Researcher: The target is a secreted protein from Actinomycetes, or possibly one domain of it: MQRPLLFLDVDGTLLPYGGAATPATAGQWGQWQHTSNPQLAKLVPGHGPRLLALPCELVWATAWMHDANEVIAPLLGLPELPVADLPDAEPDAESDAEEEGAAGGPHWKTRALVEIALGRPFVWVDDEISDLDRVFVAARHQGQVLLHRVDSAVGLTDADFAAIDDWLRGVVFGGL

The starting design is a 63-residue minibinder: RTLPEEYKRFVRMLKIHEKTYLKSLEVNADAPISVKIQWFKNFVRAVRKTTEEFLRWLKENFG

The predicted pose of the binder on its target:
């Protein structure tokens, strides 16, 4: 039996746009600024082992494309992962859709992920998942699916990992 | 990898840096101005690093 796929986003999921917690003091803000690689300072290295512990096949589903393996994976202690063959992003159209949430359609990744999955059970972990994505996937994917939205301000949390793990274990071990 | 393909990768990385900066401002509207200024400096540094990598690639392939 093939393991479920986990399509993994980077920006807003592994790289939160806020802090690990809502900043309460100026000191917390200062902590975020003290790094030699400021764009990557918000990665949580402990996320890597936790992702590997999930009963699934991890696949990059990110605008970073193959650069996720060169830059992100080493910082998290992840091995090189397969990279989803996503369409070329057209910046203005894709940016508007991302910022406004699916104004007129699902996320630019959604169709490609359903096609890559080909009915295989999957979870998609991303901060930009909308109800239009849920409708699109429900209409076109016959297998089990979890569309798991992450709060982009904080990224993946313990609750997120627990929910994803519970779902994956239900798929893998629940076929009694 | 061809020069057009390498330039496309360069542009993609710049857009990722820009999104990170703009989203940081949006999500953290209450941050002190000194922190917001530091985020812009971080963005500039990221752009410079990405630009230096592209220029190094050019030198290695055409220099």
């Amino acid at each position: 039996m093939q393991r479920p796929l986990l399509f993994l986003d980077v920006d807003g999921t592994l790289l939160p746009y806020g802090g690990a917690a809502t900043p309460a003091t100026a000191g917390q803000w200062g902590q975020w600024q003290h790094t030699s690689n400021p764009q990557l300072a918000k990665l949580v290295p402990g996320h890597g082992p936790r992702l590997l512990a999930l009963p699934c096949e991890l696949v990059w589903a990110t605008a970073w494309m193959h650069d996720a393996n060169e830059v992100i994976a080493p910082l998290l202690g992840l091995p090189e992962l397969p990279v989803a063959d996503l369409p070329d992003a057209e910046p203005d159209a894709e940016s508007d859709a991302e910022e406004e949430g699916a104004a007129g359609g699902p996320h630019w990744k959604t169709r490609a992920l359903v096609e890559i999955a080909l009915g295989r059970p999957f979870v998609w972990v991303d901060d930009e998942i909308s109800d239009l994505d849920r409708v699109f996937v429900a209409a076109r994917h016959q297998g089990q699916v979890l569309l798991h939205r992450v709060d982009s301000a904080v990224g993946l949390t313990d609750a997120d990992f627990a929910a994803i793990d519970d779902w994956l274990r239900g798929v893998v071990f629940g076929g009694l | 990898r061809t020069l057009p393909e390498e330039y496309k990768r360069f542009v993609r990385m710049l857009k990722i840096h820009e999104k990170t900066y703009l989203k940081s401002l949006e999500v953290n509207a209450d941050a002190p101005i000194s922190v917001k200024i530091q985020w812009f400096k971080n963005f500039v540094r990221a752009v410079r690093k990405t630009t230096e990598e592209f220029l190094r690639w050019l030198k290695e392939n055409f220099g």

Where do they meet?

Modeller: All structures and binding effects here are predicted rather than measured. On the binder's first helix, K8, R9, R12 and K19 form salt bridges with acidic target residues, including D67, E70, D88 and E128. Binder M13 and I16 rest against target W64, and binder K23 and V27 against target Y17. The second helix lies by the target's W29, P38 and Q39.

Researcher: The first variant combines I16Y and S24W. Binder I16 sits against target A63 and W64, while binder S24 grazes target Y17 and K42. Is binding weaker or stronger?

Modeller: Far weaker, by prediction, so the starting design remains the working design. No reliable bound arrangement emerges. The bulky rings may not fit, but their effects can't be separated.

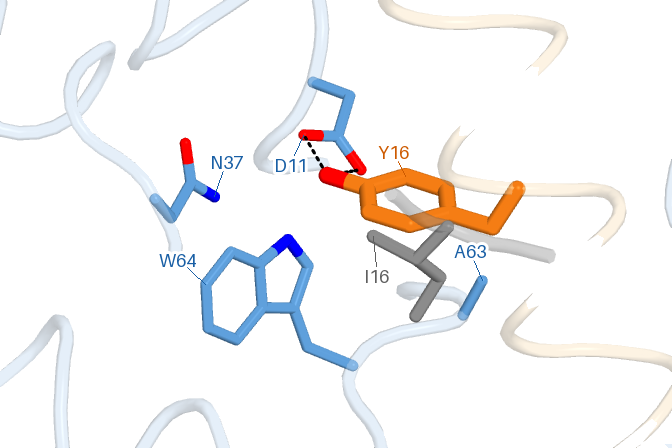
Binder I16Y beside target D11, N37, A63 and W64, with the old side chain gray, the new one orange and target residues blue. Each close-up shows one of several predicted models, with close polar atoms joined by dashes; some don't hold up in repeat predictions, and the text doesn't count them.

Researcher: Binder K49, on the second helix, only brushes target N37. How would K49G change the interaction?

Modeller: It is predicted to strengthen it, and K49G joins the working design. The glycine just skims target S36. Removing a long, charged side chain may ease the approach to this loop, though such faint contacts don't establish why.

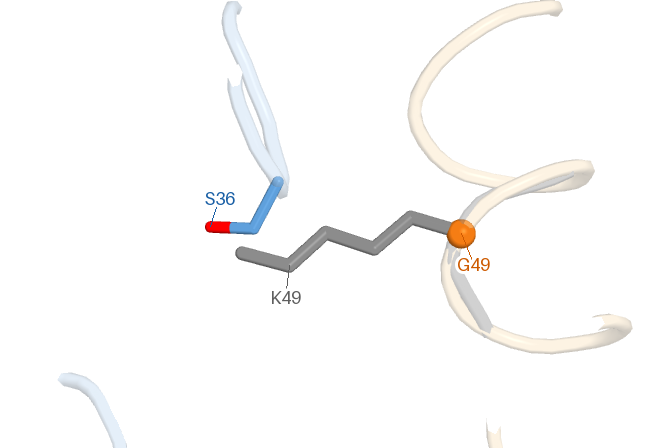
Binder K49G near target S36, with the old binder overlaid on the new pose.

Researcher: Binder I16 contacts target A63 and W64. Binder R45 lies against target P38 and hydrogen-bonds to the backbone of target T35. Could I16H with R45H boost affinity?

Modeller: No, predicted binding falls sharply, and neither is kept. Binder H16 hydrogen-bonds to target D11 and retains W64 but loses A63. Binder H45 meets target S36 and P38 without the backbone bond. A polar ring may be a poor substitute for isoleucine on that nonpolar patch, but either replacement could contribute.

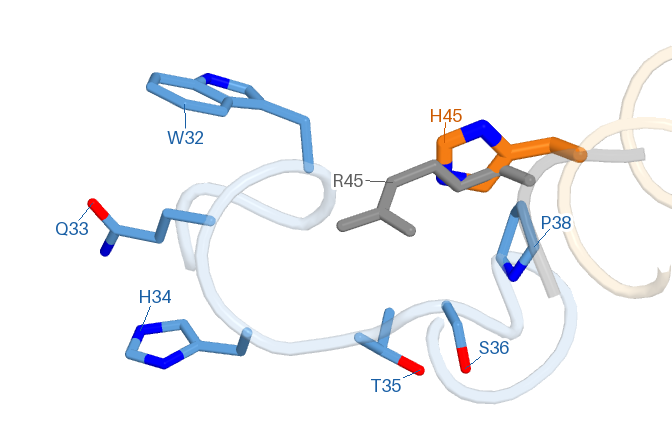
Binder R45H with target W32, T35, S36 and P38.

Researcher: Would K8R, V27I and A46E together make the binder better? In the working design, K8 grazes target D88, V27 rests on target Y17 and A153, and A46 lightly touches target S36 through Q39.

Modeller: Probably not; the prediction is worse, so they are dropped. Binder R8 and I27 keep the same partners, and E46 presses against target N37. The binder shifts, losing its R12 salt bridge to target D67 and its R45 contact with target P38. Fitting a larger, charged residue at position 46 might cause that, but it isn't tested alone.

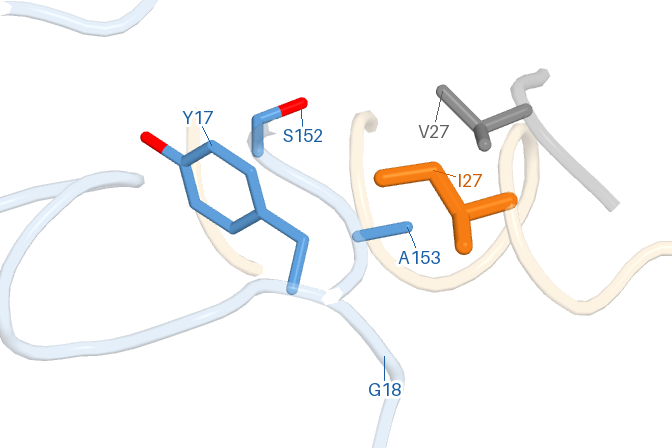
Binder V27I among target Y17, G18, S152 and A153.

Researcher: Binder Q38, on the second helix, has no consistent target contact. Weaker or stronger with Q38R?

Modeller: Neither; computed binding is about the same, so glutamine stays. The arginine only just reaches target A20 and T22, probably too lightly to matter.

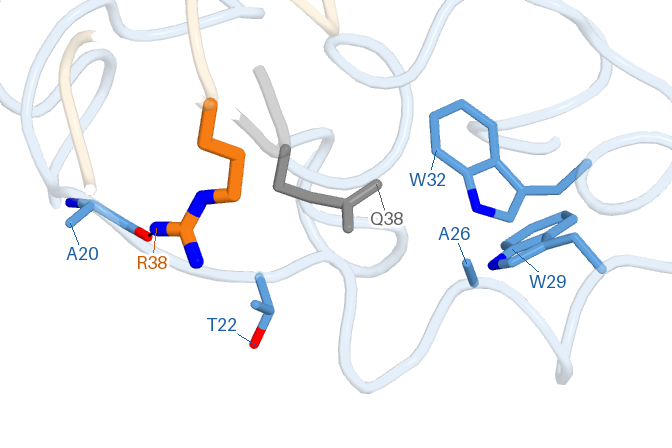
Binder Q38R with target A20, T22, A26, W29 and W32.

Researcher: How would R45I with E52L change the interaction? Binder R45 touches target P38 and bonds to the T35 backbone, while binder E52, further along that helix, has no regular partner.

Modeller: They are expected to strengthen it, and both are carried forward. Binder I45 gives up the hydrogen bond but nestles against target W32 and P38, and binder A46 settles onto target N37. A nonpolar side chain plausibly suits those tryptophan and proline rings. Binder L52 makes no steady contact, though it could help indirectly.

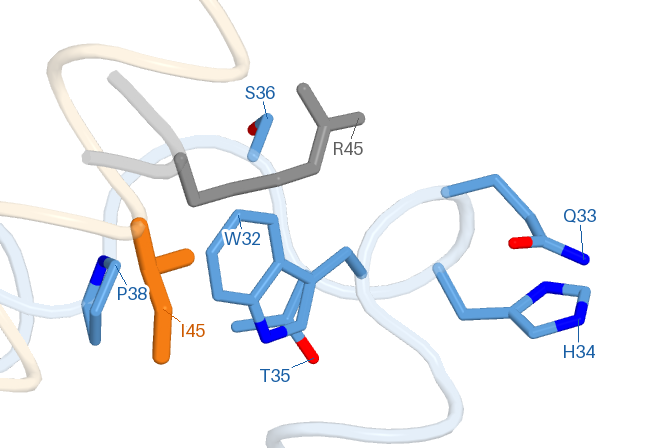
Binder R45I with target W32, T35, S36 and P38.

Researcher: Binder M13 lies against target W64 and D67. Could M13V boost affinity?

Modeller: No, it reduces predicted binding, so methionine stays. Valine scarcely reaches either residue, suggesting that this position needs a longer side chain.

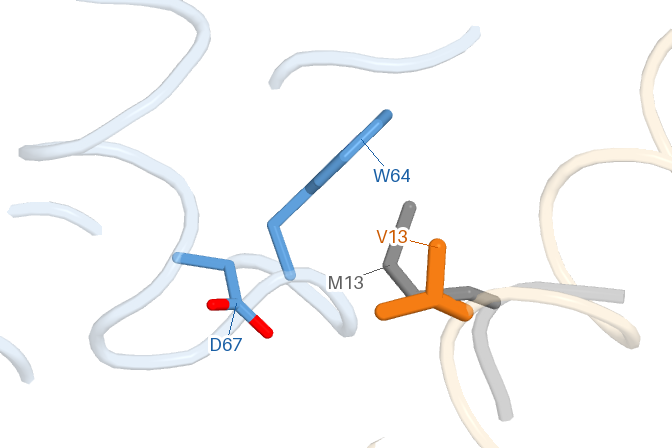
Binder M13V opposite target W64 and D67.

Researcher: Binder R12 bridges to target D67, rests on M65 and bonds to the A63 backbone. Binder V27 contacts target Y17 and A153, and binder N42 contacts target P38. Would R12D, V27S and N42D make the binder better?

Modeller: Probably not; the variant is modelled as far worse and is set aside. Binder D12 merely grazes target D88, and binder S27 target S152, while binder D42 stays on target P38. Hydrogen bonds from binder H17 to target Q39 and binder N28 to target Y17 also disappear. Charge reversal beside an acidic surface and lost nonpolar contact could both contribute.

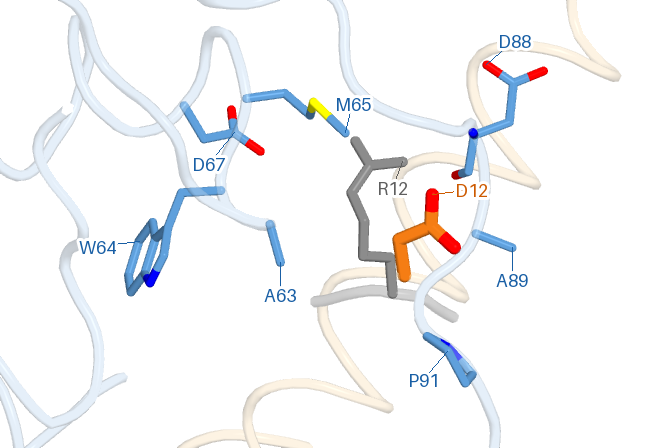
Binder R12D with target A63, M65, D67 and D88.

Researcher: Weaker or stronger with R9K, I16R and V35M? Binder R9 pairs with target D67 and E70, binder I16 covers target A63 and W64, and binder V35 has no lasting contact in the working design.

Modeller: Much weaker in the prediction, so none is adopted. Binder K9 touches target D67 but bridges only to E70. Binder R16 keeps target W64 and loses A63, whose backbone bond to binder R12 also goes. Binder M35 remains unengaged. A charge on the nonpolar patch may be costly, as may the lost salt bridge.

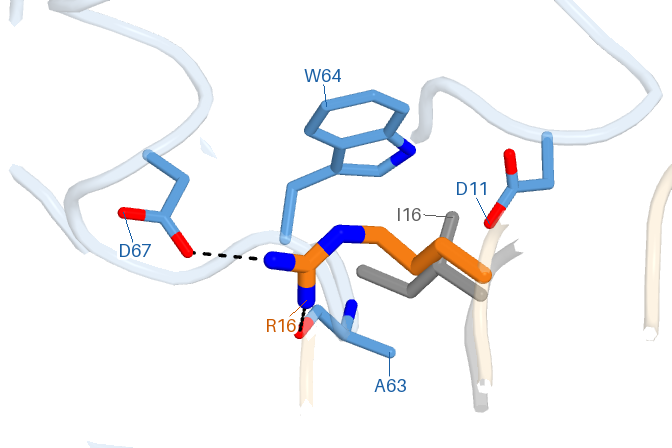
Binder I16R with target D11, A63, W64 and D67.

Researcher: Binder K15, on the first helix, has no stable target partner. How would K15R change the interaction?

Modeller: It likely wouldn't change it, according to the prediction, and lysine stays. The arginine reaches target P91, and binder V35 meets target A20. Added contacts don't always bring a benefit.

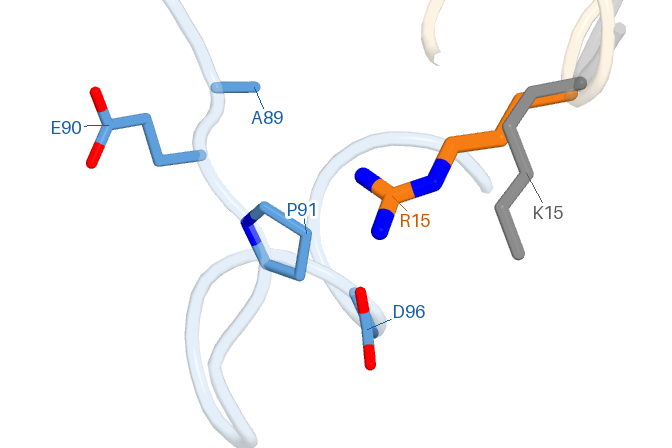
Binder K15R near target A89, E90, P91 and D96.

Researcher: Binder K19 forms a salt bridge with target E128. Could K19H boost affinity?

Modeller: No, binding is expected to drop, so K19 remains. The histidine hydrogen-bonds to target Y17 instead, while binder K8 gains a bridge to target D88 and binder V35 a contact with target A20. Histidine is shorter and mostly neutral, and these gains apparently don't repay the lost charge pair.

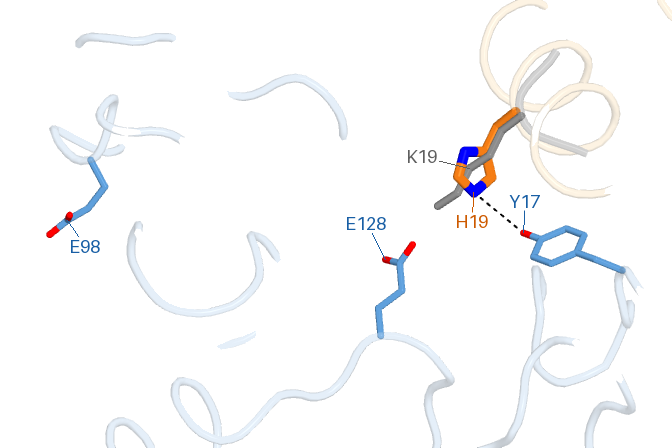
Binder K19H with target Y17, E98 and E128.

Researcher: Would R12E with K19G make the binder better? Binder R12 holds target A63, M65 and D67, and binder K19 pairs with target E128.

Modeller: Probably not; the prediction is far worse, and both are discarded. The binder has no dependable placement, so new contacts can't be read. Removing two positive charges and adding a negative one probably clashes with the target's acidic surface.

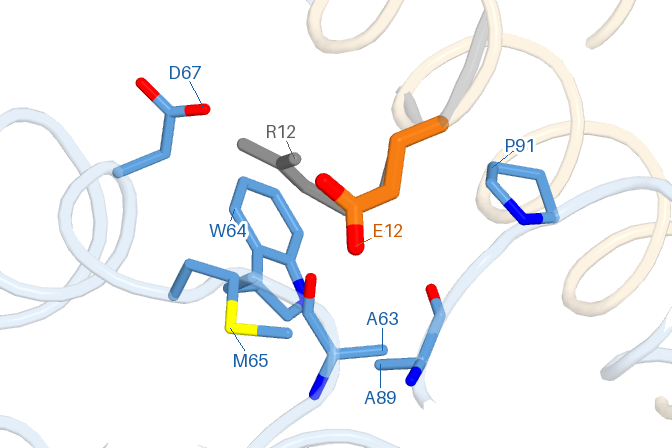
Binder R12E overlaid on the earlier design's pose, beside target A63, W64, M65 and D67.

Researcher: Binder S24 skims target Y17 and K42, and binder F43 skims target Q39. Weaker or stronger with S24F and F43D?

Modeller: Weaker, as computed, so the working design stands. Binder F24 only brushes target Y17 and G19, and binder D43 target Q39. That glutamine gains contact with binder W39 but loses its backbone hydrogen bond with binder H17, while binder K8 bridges to target D88. These mixed changes don't clearly explain the result.

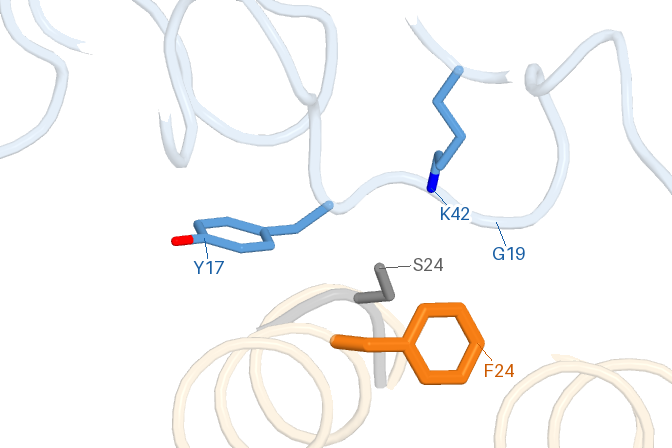
Binder S24F beside target Y17, G19 and K42.

Researcher: How would T20H, W39I and I45T change the interaction? Binder T20 rests on target Q39, binder W39 grazes target G19, and binder I45 lies against target W32 and P38.

Modeller: They are predicted to strengthen it, and all three enter the working design. The binder shifts, and its H20 fits against target Y17 and Q39, hydrogen-bonding to the latter. Binder I39 and Q38 meet target A20, binder N42 bonds to the backbone of target A21, and binder T45 keeps target P38. The bonds from binder R12 to target A63 and binder H17 to target Q39 are lost. Histidine offers both a ring and a polar partner, and a smaller residue at 39 may suit the target loop, but no single replacement can be credited.

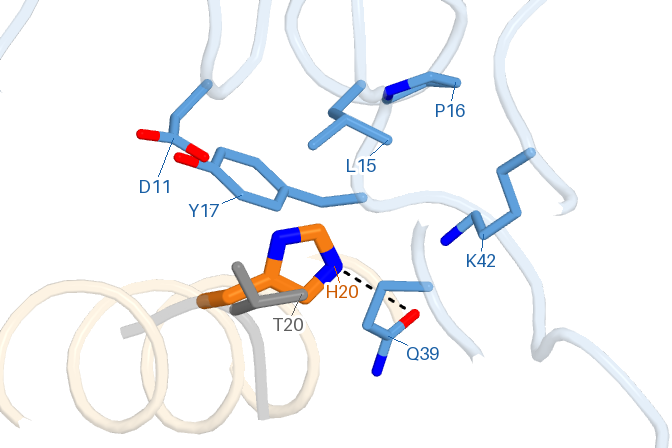
Binder T20H with target L15, P16, Y17, Q39 and K42.

Researcher: Binder K19 now bridges to target E90 and E128, and binder N42 touches target P38 and bonds to the A21 backbone. Could K19R with N42Q boost affinity?

Modeller: No, modelled binding declines, and neither is retained. Binder R19 keeps only target E128, and binder Q42 only target P38. Binder H20 loses its bond to target Q39, and binder Q38 and I39 leave target A20. Both replacements preserve chemical character, so side-chain length or shape may matter at one or both positions.

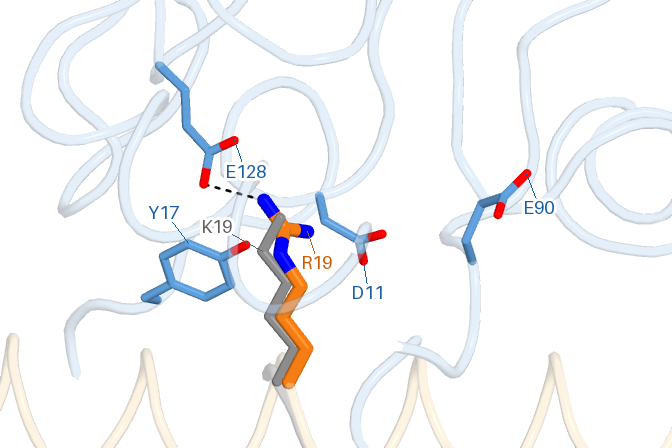
Binder K19R with target D11, Y17, E90 and E128.

Researcher: Binder I16 still sits on target A63 and W64. Would I16H alone make the binder better?

Modeller: Probably not; it is predicted to be worse, so isoleucine stays. Histidine keeps target W64 and hydrogen-bonds to D67 but loses A63. Binder M13 gains target V71, and binder H17 bonds to target N37 and Q39. However, binder R9 and K19 lose their bridges to target D67 and E128 respectively, and binder R12 leaves target M65. A polar ring here seems to unsettle the surrounding contacts.

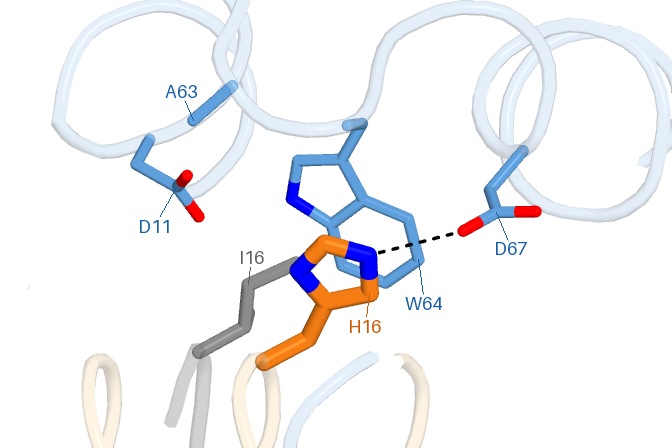
Binder I16H with target D11, A63, W64 and D67.

Researcher: Which design comes out best overall?

Modeller: The one carrying T20H, W39I, R45T, K49G and E52L relative to the start. It is predicted to be far better than the starting design, with a confidently modelled interface. Its sequence is: RTLPEEYKRFVRMLKIHEKHYLKSLEVNADAPISVKIQIFKNFVTAVRGTTLEFLRWLKENFG

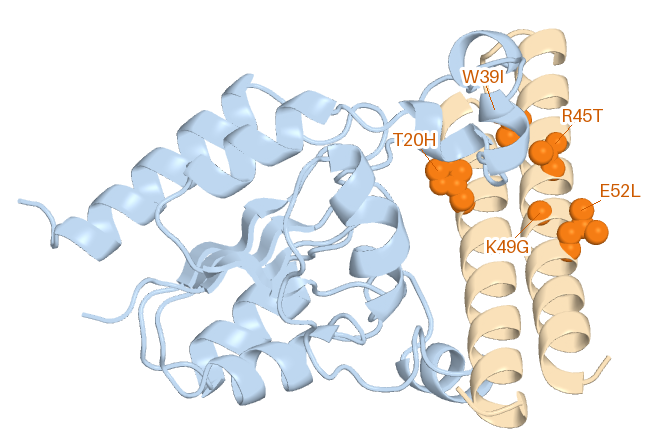
The whole final complex, with the target pale blue, the binder pale orange and side chains that differ from the start as orange spheres.

Researcher: What does this target want from a binder?

Modeller: The predictions favor a first helix with positive charges around a nonpolar centre. Binder R9 and R12 pair with the target's D67 and E70 region, binder K8 with target D88, and binder K19 with target E90 and E128. Between them, a long methionine at 13 and an isoleucine at 16 cover target W64. Single replacements support binder M13, I16 and K19 most directly. Further along, binder H20, K23, V27 and N28 gather around target Y17.

On the second helix, the predictions favor glycine over lysine at 49. With evidence only from combined replacements, they also favor isoleucine at 39 against target A20, asparagine at 42 for the backbone bond to target A21, and a compact isoleucine or threonine at 45 against target P38.

They argue against shortening binder M13 to valine, placing polar rings or charge at 16, and removing the positive charge at 19. Acidic replacements at binder positions 12, 42, 43 and 46 also look best avoided, although each appears only alongside other changes.